# Side-chain swaps in a minibinder against Mediator subunit 22

The target is Mediator of RNA polymerase II transcription subunit 22 from Nippostrongylus brasiliensis.

Target sequence: MSAQLITQKRLLSRYGNKLEKVISSFKEECLEGLQVSEGSSRTERLDSIRRLEESIGAIEAVTAKLENTLGEYTVFVDSDGKVPASEWEQYVETAESSLAKALDYLVLLKARLRSFKAAESL

Starting binder: DDRDARDFSVADRFLIRRIIRLFIIIIRLARESGDPEAYRRFLEMFARAMARGRGGRFNRRELRELYFILKQQLDKLLDKRSN

Backbone model:
């Protein structure tokens, strides 16, 4: 097994775990904890916008790293030809599961951000 | 680009999965937008992109191009919805 393959597997696990942690952290704060309300102050709404933008940015950054690493991994698996299907299937499925969650949450977070921004405009 | 590849390579299957997921999300968002032109514009764009494939099959370069086009479309849709 090549050193490159070992490194890519480590990065897939690391970025996958990081993505799951970042999603979990911001899900609680931004999806469950922030809602547009008629009684909220302008300062509270602007802070909520800032928090949503920060969480979206963080999720997108880790998503990009995981996507890139997974892309490189799959190309290497193709060119190497020696990685058992049971192994690469596990890594691809695990990473794709995390990427799918991230995409779903990004859609929800951006919809929530739109709600806060709409409340700020005339 | 393997002539014997009735099965897609691992990298191609990964790209196809991501393309399908993006397509489903974009269709959902376009329908939920309340803007019927967003849905129609996306379908026209996607049909043009699909017509560029060779009998409905894409090589890896074409799959990457389609993926980036869809990703750009999603970003535009989400950014415009956030305005």
């Amino acid at each position: 097994m090549s050193a490159q393959l070992i490194t890519q597997k480590r990065l897939l696990s690391r970025y996958g775990n990081k993505l799951e942690k970042v999603i979990s952290s911001f899900k609680e704060e931004c999806l469950e904890g922030l809602q547009v309300s008629e009684g909220s102050s302008r300062t509270e709404r602007l802070d909520s916008i800032r928090r949503l933008e920060e969480s979206i940015g963080a999720i997108e950054a880790v998503t990009a790293k995981l996507e890139n690493t997974l892309g490189e991994y799959t190309v290497f698996v193709d060119s190497d030809g020696k990685v058992p299907a049971s192994e690469w299937e596990q890594y691809v499925e695990t990473a794709e599961s995390s990427l799918a969650k991230a995409l779903d949450y990004l859609v929800l977070l951006k919809a929530r951000l739109r709600s806060f921004k709409a409340a700020e405009s005339l | 680009d393997d002539r014997d590849a009735r099965d897609f390579s691992v990298a191609d299957r990964f790209l196809i999965r991501r393309i399908i997921r993006l397509f489903i999300i974009i269709i959902r968002l376009a329908r939920e937008s309340g803007d019927p032109e967003a849905y129609r514009r996306f379908l026209e764009m996607f049909a043009r992109a699909m017509a560029r494939g060779r009998g409905g099959r894409f090589n890896r370069r074409e799959l990457r191009e389609l993926y980036f086009i869809l990703k750009q479309q999603l970003d535009k849709l989400l950014d415009k919805r956030s305005n």

All structures and changes in binding described here come from prediction, not from experiment.

1. The double swap S9E/V10R ranks lower than the starting design. In the starting binder, Ser9 in a loop and the backbone of Val10 on helix 1 hydrogen-bond to target Asp78, while the valine rests against Thr74, Val77 and Trp88. The candidate cannot be placed reliably, but an acid beside Asp78 and a long, charged side chain on a largely nonpolar patch are both plausible liabilities.

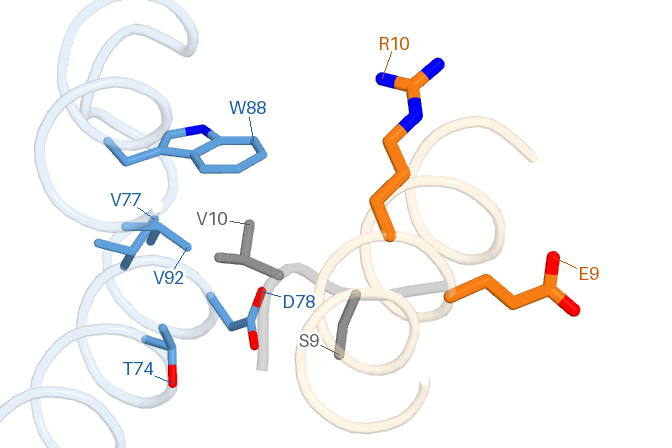
S9E/V10R laid onto the earlier pose near target Thr74, Asp78 and Trp88, with old side chains gray, new ones orange and target residues blue. Throughout, dashed lines are the polar contacts of just the one model drawn; only those that persist from model to model count as bonds in the text.

2. F8N leaves the ranking essentially unchanged. Phe8, in a binder loop, has no lasting contact with the target, and Asn8 only grazes target Asp78. A backbone hydrogen bond appears between binder Leu78 and target Arg114 without evident benefit, so the starting design remains the current lead.

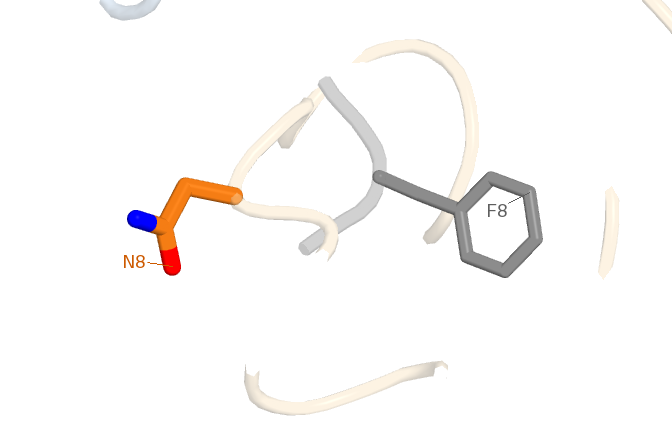
F8N, with the old binder laid onto the new pose and no target residue near enough to draw.

3. V10I/L78I is predicted to bind more tightly and becomes the current lead. Binder Ile10 keeps the backbone hydrogen bond to target Asp78 and still lies against Thr74 and Trp88. On helix 3, Ile78 retains the leucine's contact with target Lys110 and adds Val107 and a backbone hydrogen bond to Arg114. Elsewhere, binder Phe14 shifts from target Leu70 to Val92, and binder Arg18 trades its salt bridge with Glu67 for one with Glu96. Better nonpolar fit is a reasonable reading, though neither swap can be credited alone.

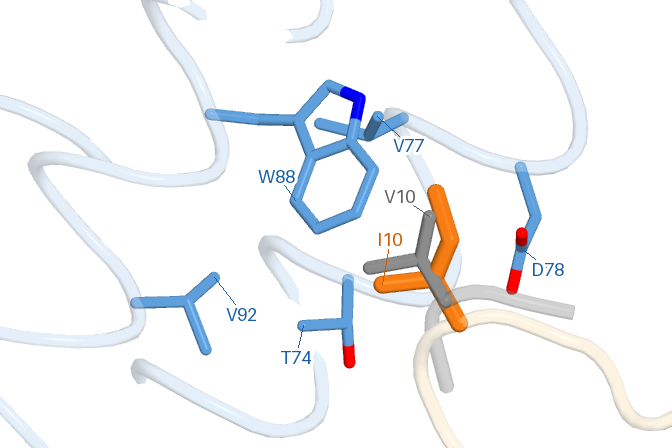
V10I among target Thr74, Val77, Asp78, Trp88 and Val92.

4. A11R/I25Q ranks far lower. Both positions lie on binder helix 1, where Ala11 sits against target Thr74, its backbone bonded to Asp78, and Ile25 covers target Leu103. No trustworthy pose emerges for this candidate. Arginine may be too large for the alanine's place, or glutamine too polar for the leucine surface.

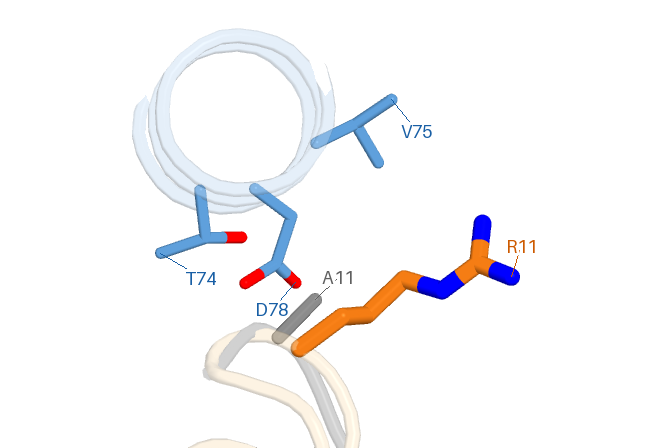
A11R beside target Thr74, Val75 and Asp78.

5. With Y67H, the design ranks higher, and the swap is carried forward. Tyr67 on binder helix 3 leans on target Glu67 and hydrogen-bonds to it, whereas His67 hardly reaches it. Binder Ser9 also loses its hydrogen bond to target Asp78. Since contacts are only lost, they do not explain the gain.

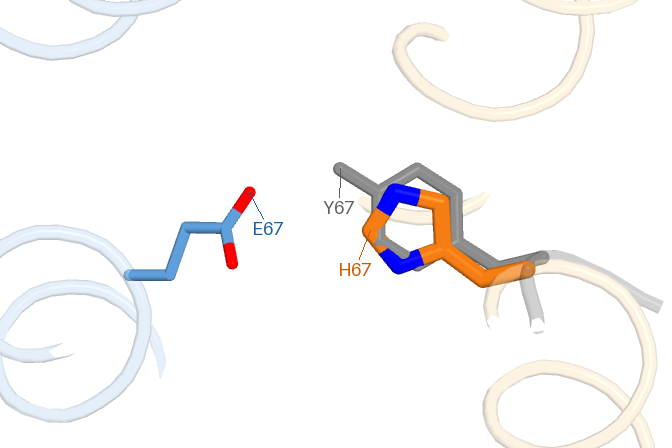
Binder swap Y67H opposite target Glu67.

6. I78M is predicted to bind more weakly than the current lead. Binder Met78 keeps the contacts with target Val107 and Lys110 and extends to Ala111, and further contacts appear elsewhere, including binder Leu29 against Val107. Touching more is evidently not enough. Perhaps the flexible methionine costs more to hold in place than the compact, branched isoleucine.

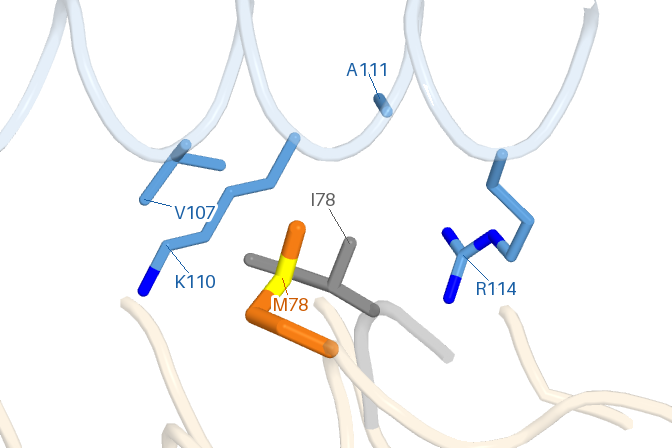
I78M with target Val107, Lys110, Ala111 and Arg114.

7. The pair R60K/D79E ranks much lower, although both helix 3 swaps preserve charge. Binder Arg60 brushes target Val75, while Lys60 finds no stable partner. Binder Asp79 forms a salt bridge with target Arg114, which dwindles to a glancing contact with Glu79. Either loss could contribute, and this candidate cannot separate them.

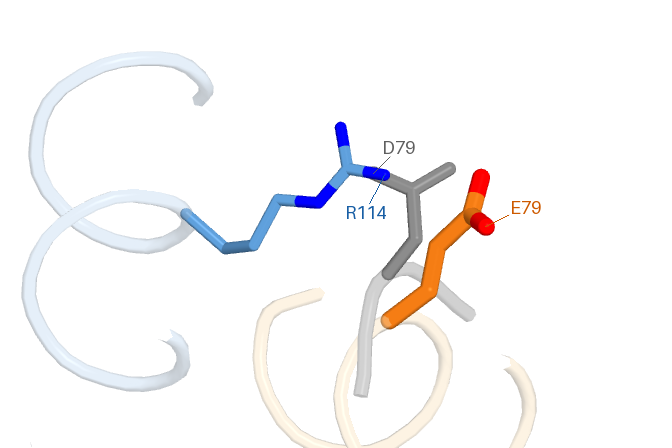
D79E next to target Arg114.

8. D75E is predicted to bind far more weakly. On binder helix 3, aspartate and glutamate both form a salt bridge with target Lys110, but the candidate loses the one between binder Lys71 and target Glu67. The extra methylene may nudge the helix and break that other pair, which would make the damage indirect.

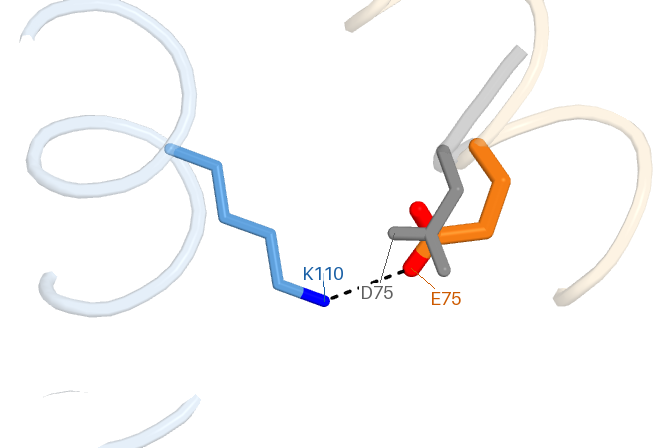
D75E facing target Lys110.

9. K71N also ranks far below the current lead. Lys71 on binder helix 3 pairs with target Glu67, and the shorter, neutral asparagine holds on to nothing. Binder Arg18 switches from target Glu96 to Glu67, while binder Phe14 leaves Trp88 and Val92 for Leu70. Together with the previous candidate, this suggests that the lysine's salt bridge matters and that Arg18 cannot stand in for it.

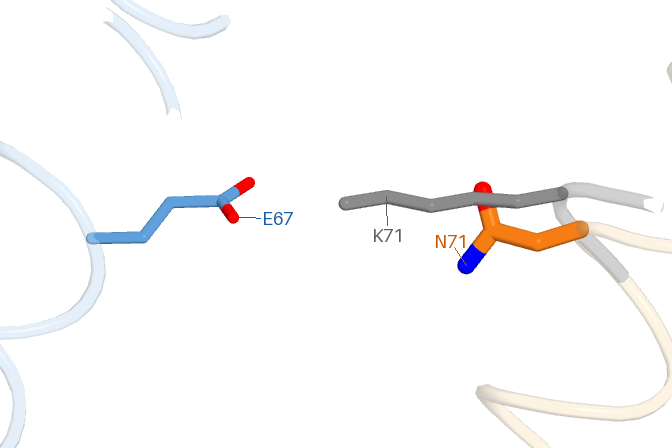
K71N near target Glu67.

10. H67E ranks lower. The binder histidine's light touch on target Glu67 gives way to two carboxylates close together. Charge repulsion is the likely cause, and His67 stays.

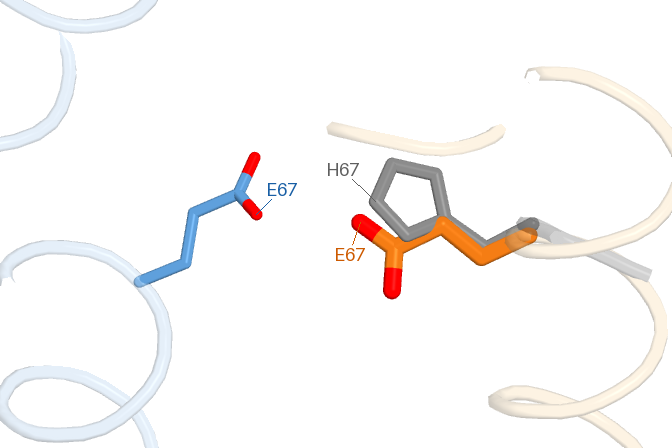
Binder swap H67E beside target Glu67.

11. I78R is predicted to bind much more weakly. Binder Ile78 nestles against target Val107 and Lys110, and the arginine candidate has no dependable pose to compare. Presumably a positive charge is unwelcome so near target Lys110 and Arg114, and is a poor substitute for a nonpolar group against the valine.

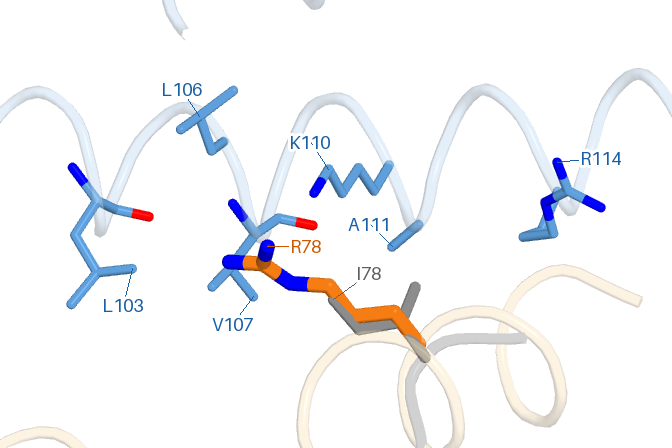
I78R laid onto the earlier pose, with target residues including Val107, Lys110, Ala111 and Arg114.

12. With R21N, the design ranks lower. Arg21 on binder helix 1 lies across target Ala100 and Leu103, whereas Asn21 merely skims Glu96. Binder Arg18 also loses its salt bridge to Glu96, and a new one between binder Arg28 and target Asp104 does not make up the difference. The long arginine probably supplies a packing surface that asparagine lacks.

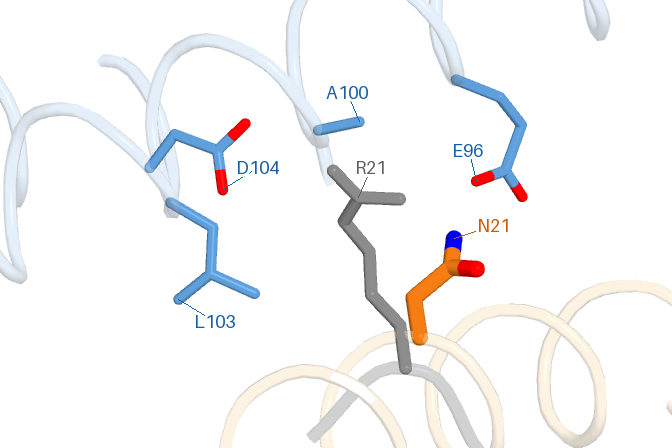
R21N with target Glu96, Ala100, Leu103 and Asp104.

13. R17H/R18I ranks far lower. In the current lead, these helix 1 arginines form salt bridges with target Glu93 and Glu96, respectively. The candidate's placement is too uncertain to read contacts from, but removing two positive charges opposite an acidic stretch is a likely reason for the drop.

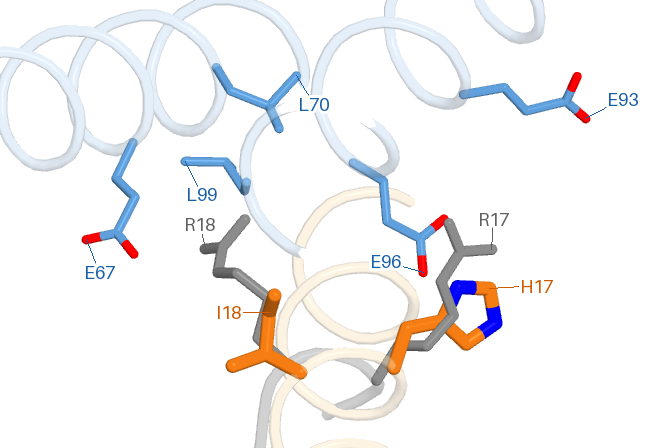
R17H/R18I near target Glu67, Leu70, Glu93, Glu96 and Leu99.

14. R60Y is predicted to bind far more tightly and takes over as the current lead. On binder helix 3, Tyr60 lightly touches target Gly71 as well as Val75, which the arginine already brushed. Binder Arg18 gains a salt bridge to target Glu67 and contact with Leu99 while keeping Glu96. An uncharged ring may suit the glycine and valine surface, but its contacts are faint for so large a gain, so part of the effect may run through Arg18.

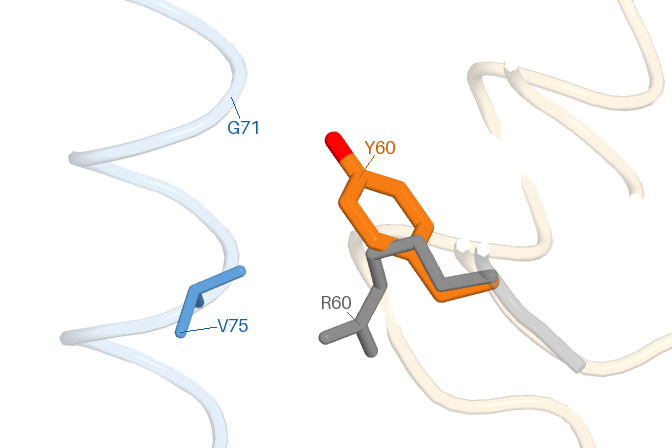
R60Y alongside target Gly71 and Val75.

15. R18L ranks far below this new lead. Binder Arg18 bridges target Glu67 and Glu96 and lies against Leu99, and leucine keeps only a faint contact with Leu99. Binder Arg17 picks up Glu96 and binder Phe14 moves toward target Leu70, but neither rescues the candidate. This single swap supports the idea that position 18 needs a long, positive side chain.

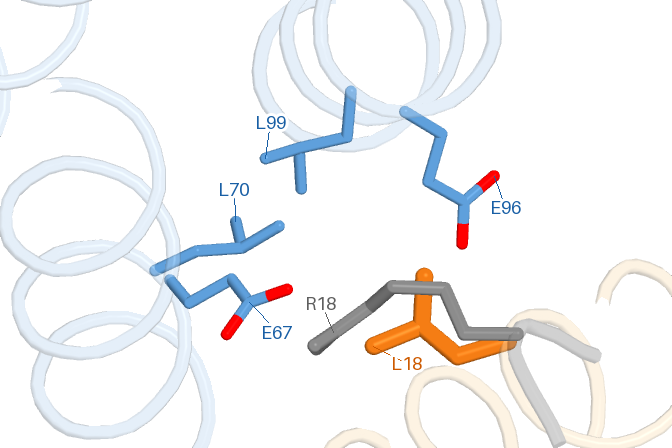
R18L amid target Glu67, Leu70, Glu96 and Leu99.

16. D79E, now on its own, ranks about level with the current lead and is not kept. Binder Asp79 only grazes target Arg114 in this design, and Glu79 makes a backbone hydrogen bond to it. That casts suspicion on R60K in candidate 7, although Asp79 had a salt bridge to lose there, so the comparison is imperfect.

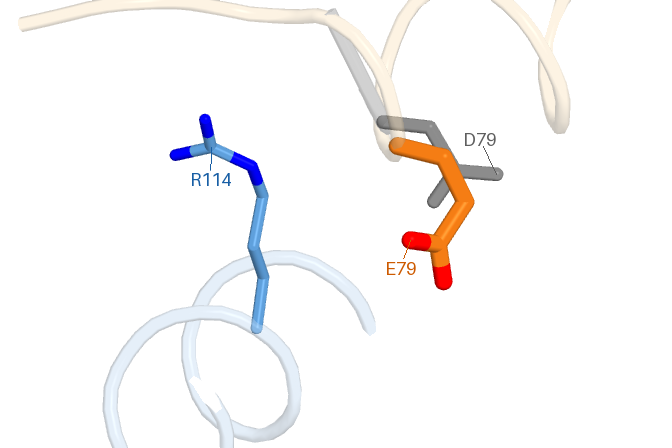
D79E and target Arg114.

17. F14V makes no appreciable difference to predicted binding, and Phe14 stays. On binder helix 1, the ring contacts target Trp88, Val92, Glu93 and Glu96, while valine settles against Leu70, Thr74 and Val92. Binder Arg17 moves from target Glu93 to Glu96 as binder Arg18 releases Glu96 and leans on Glu67. This region seems to accept either nonpolar side chain by rearranging its contacts.

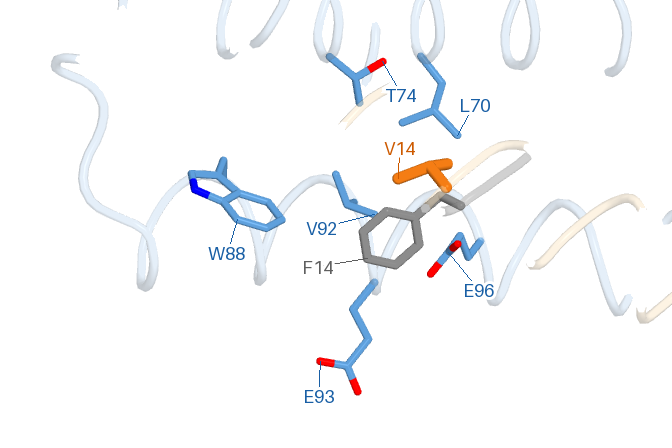
F14V surrounded by target Leu70, Thr74, Trp88, Val92, Glu93 and Glu96.

The best design overall is candidate 14, which carries V10I/R60Y/Y67H/L78I. It ranks far higher than the starting binder, and its interface is modelled with confidence.

Final binder: DDRDARDFSIADRFLIRRIIRLFIIIIRLARESGDPEAYRRFLEMFARAMARGRGGRFNYRELRELHFILKQQLDKLIDKRSN

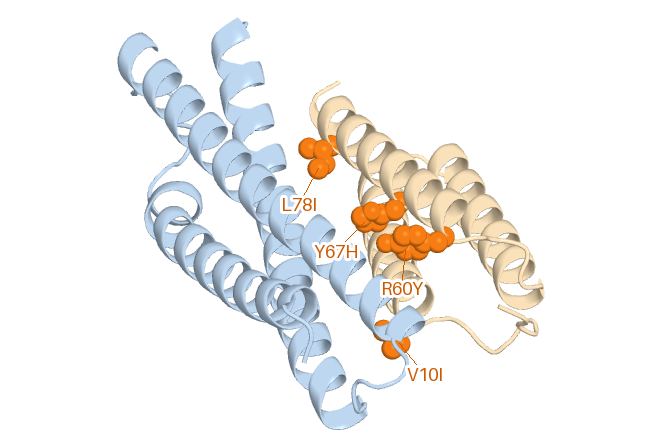
The final complex, with the target pale blue, the binder pale orange and the side chains that differ from the start as orange spheres.

Against this target, the predictions favor a binder that combines nonpolar packing with matched charges along helices 1 and 3. On helix 1, Ile10 and a small Ala11 sit against target Thr74 and offer their backbone to Asp78, position 14 takes phenylalanine or valine, and Arg21, Leu22 and Ile25 cover target Leu103. The target's Glu67, Glu93 and Glu96 call for long, positive side chains, most clearly binder Arg18 and Lys71, with Arg17 alongside. On helix 3, the preferred residues are Tyr60 near target Gly71 and Val75, His67 near target Glu67, the short Asp75 opposite target Lys110, and a compact Ile78 against target Val107.

The predictions disfavor replacing binder Arg18, Arg21 or Lys71 with shorter neutral residues, placing an acid at binder position 67, and putting methionine or arginine at 78. Arginine at binder position 10 or 11 is also suspect, though each appears only in a double swap. Even keeping the charge is no guarantee, since lengthening binder Asp75 by one methylene brings a large predicted loss.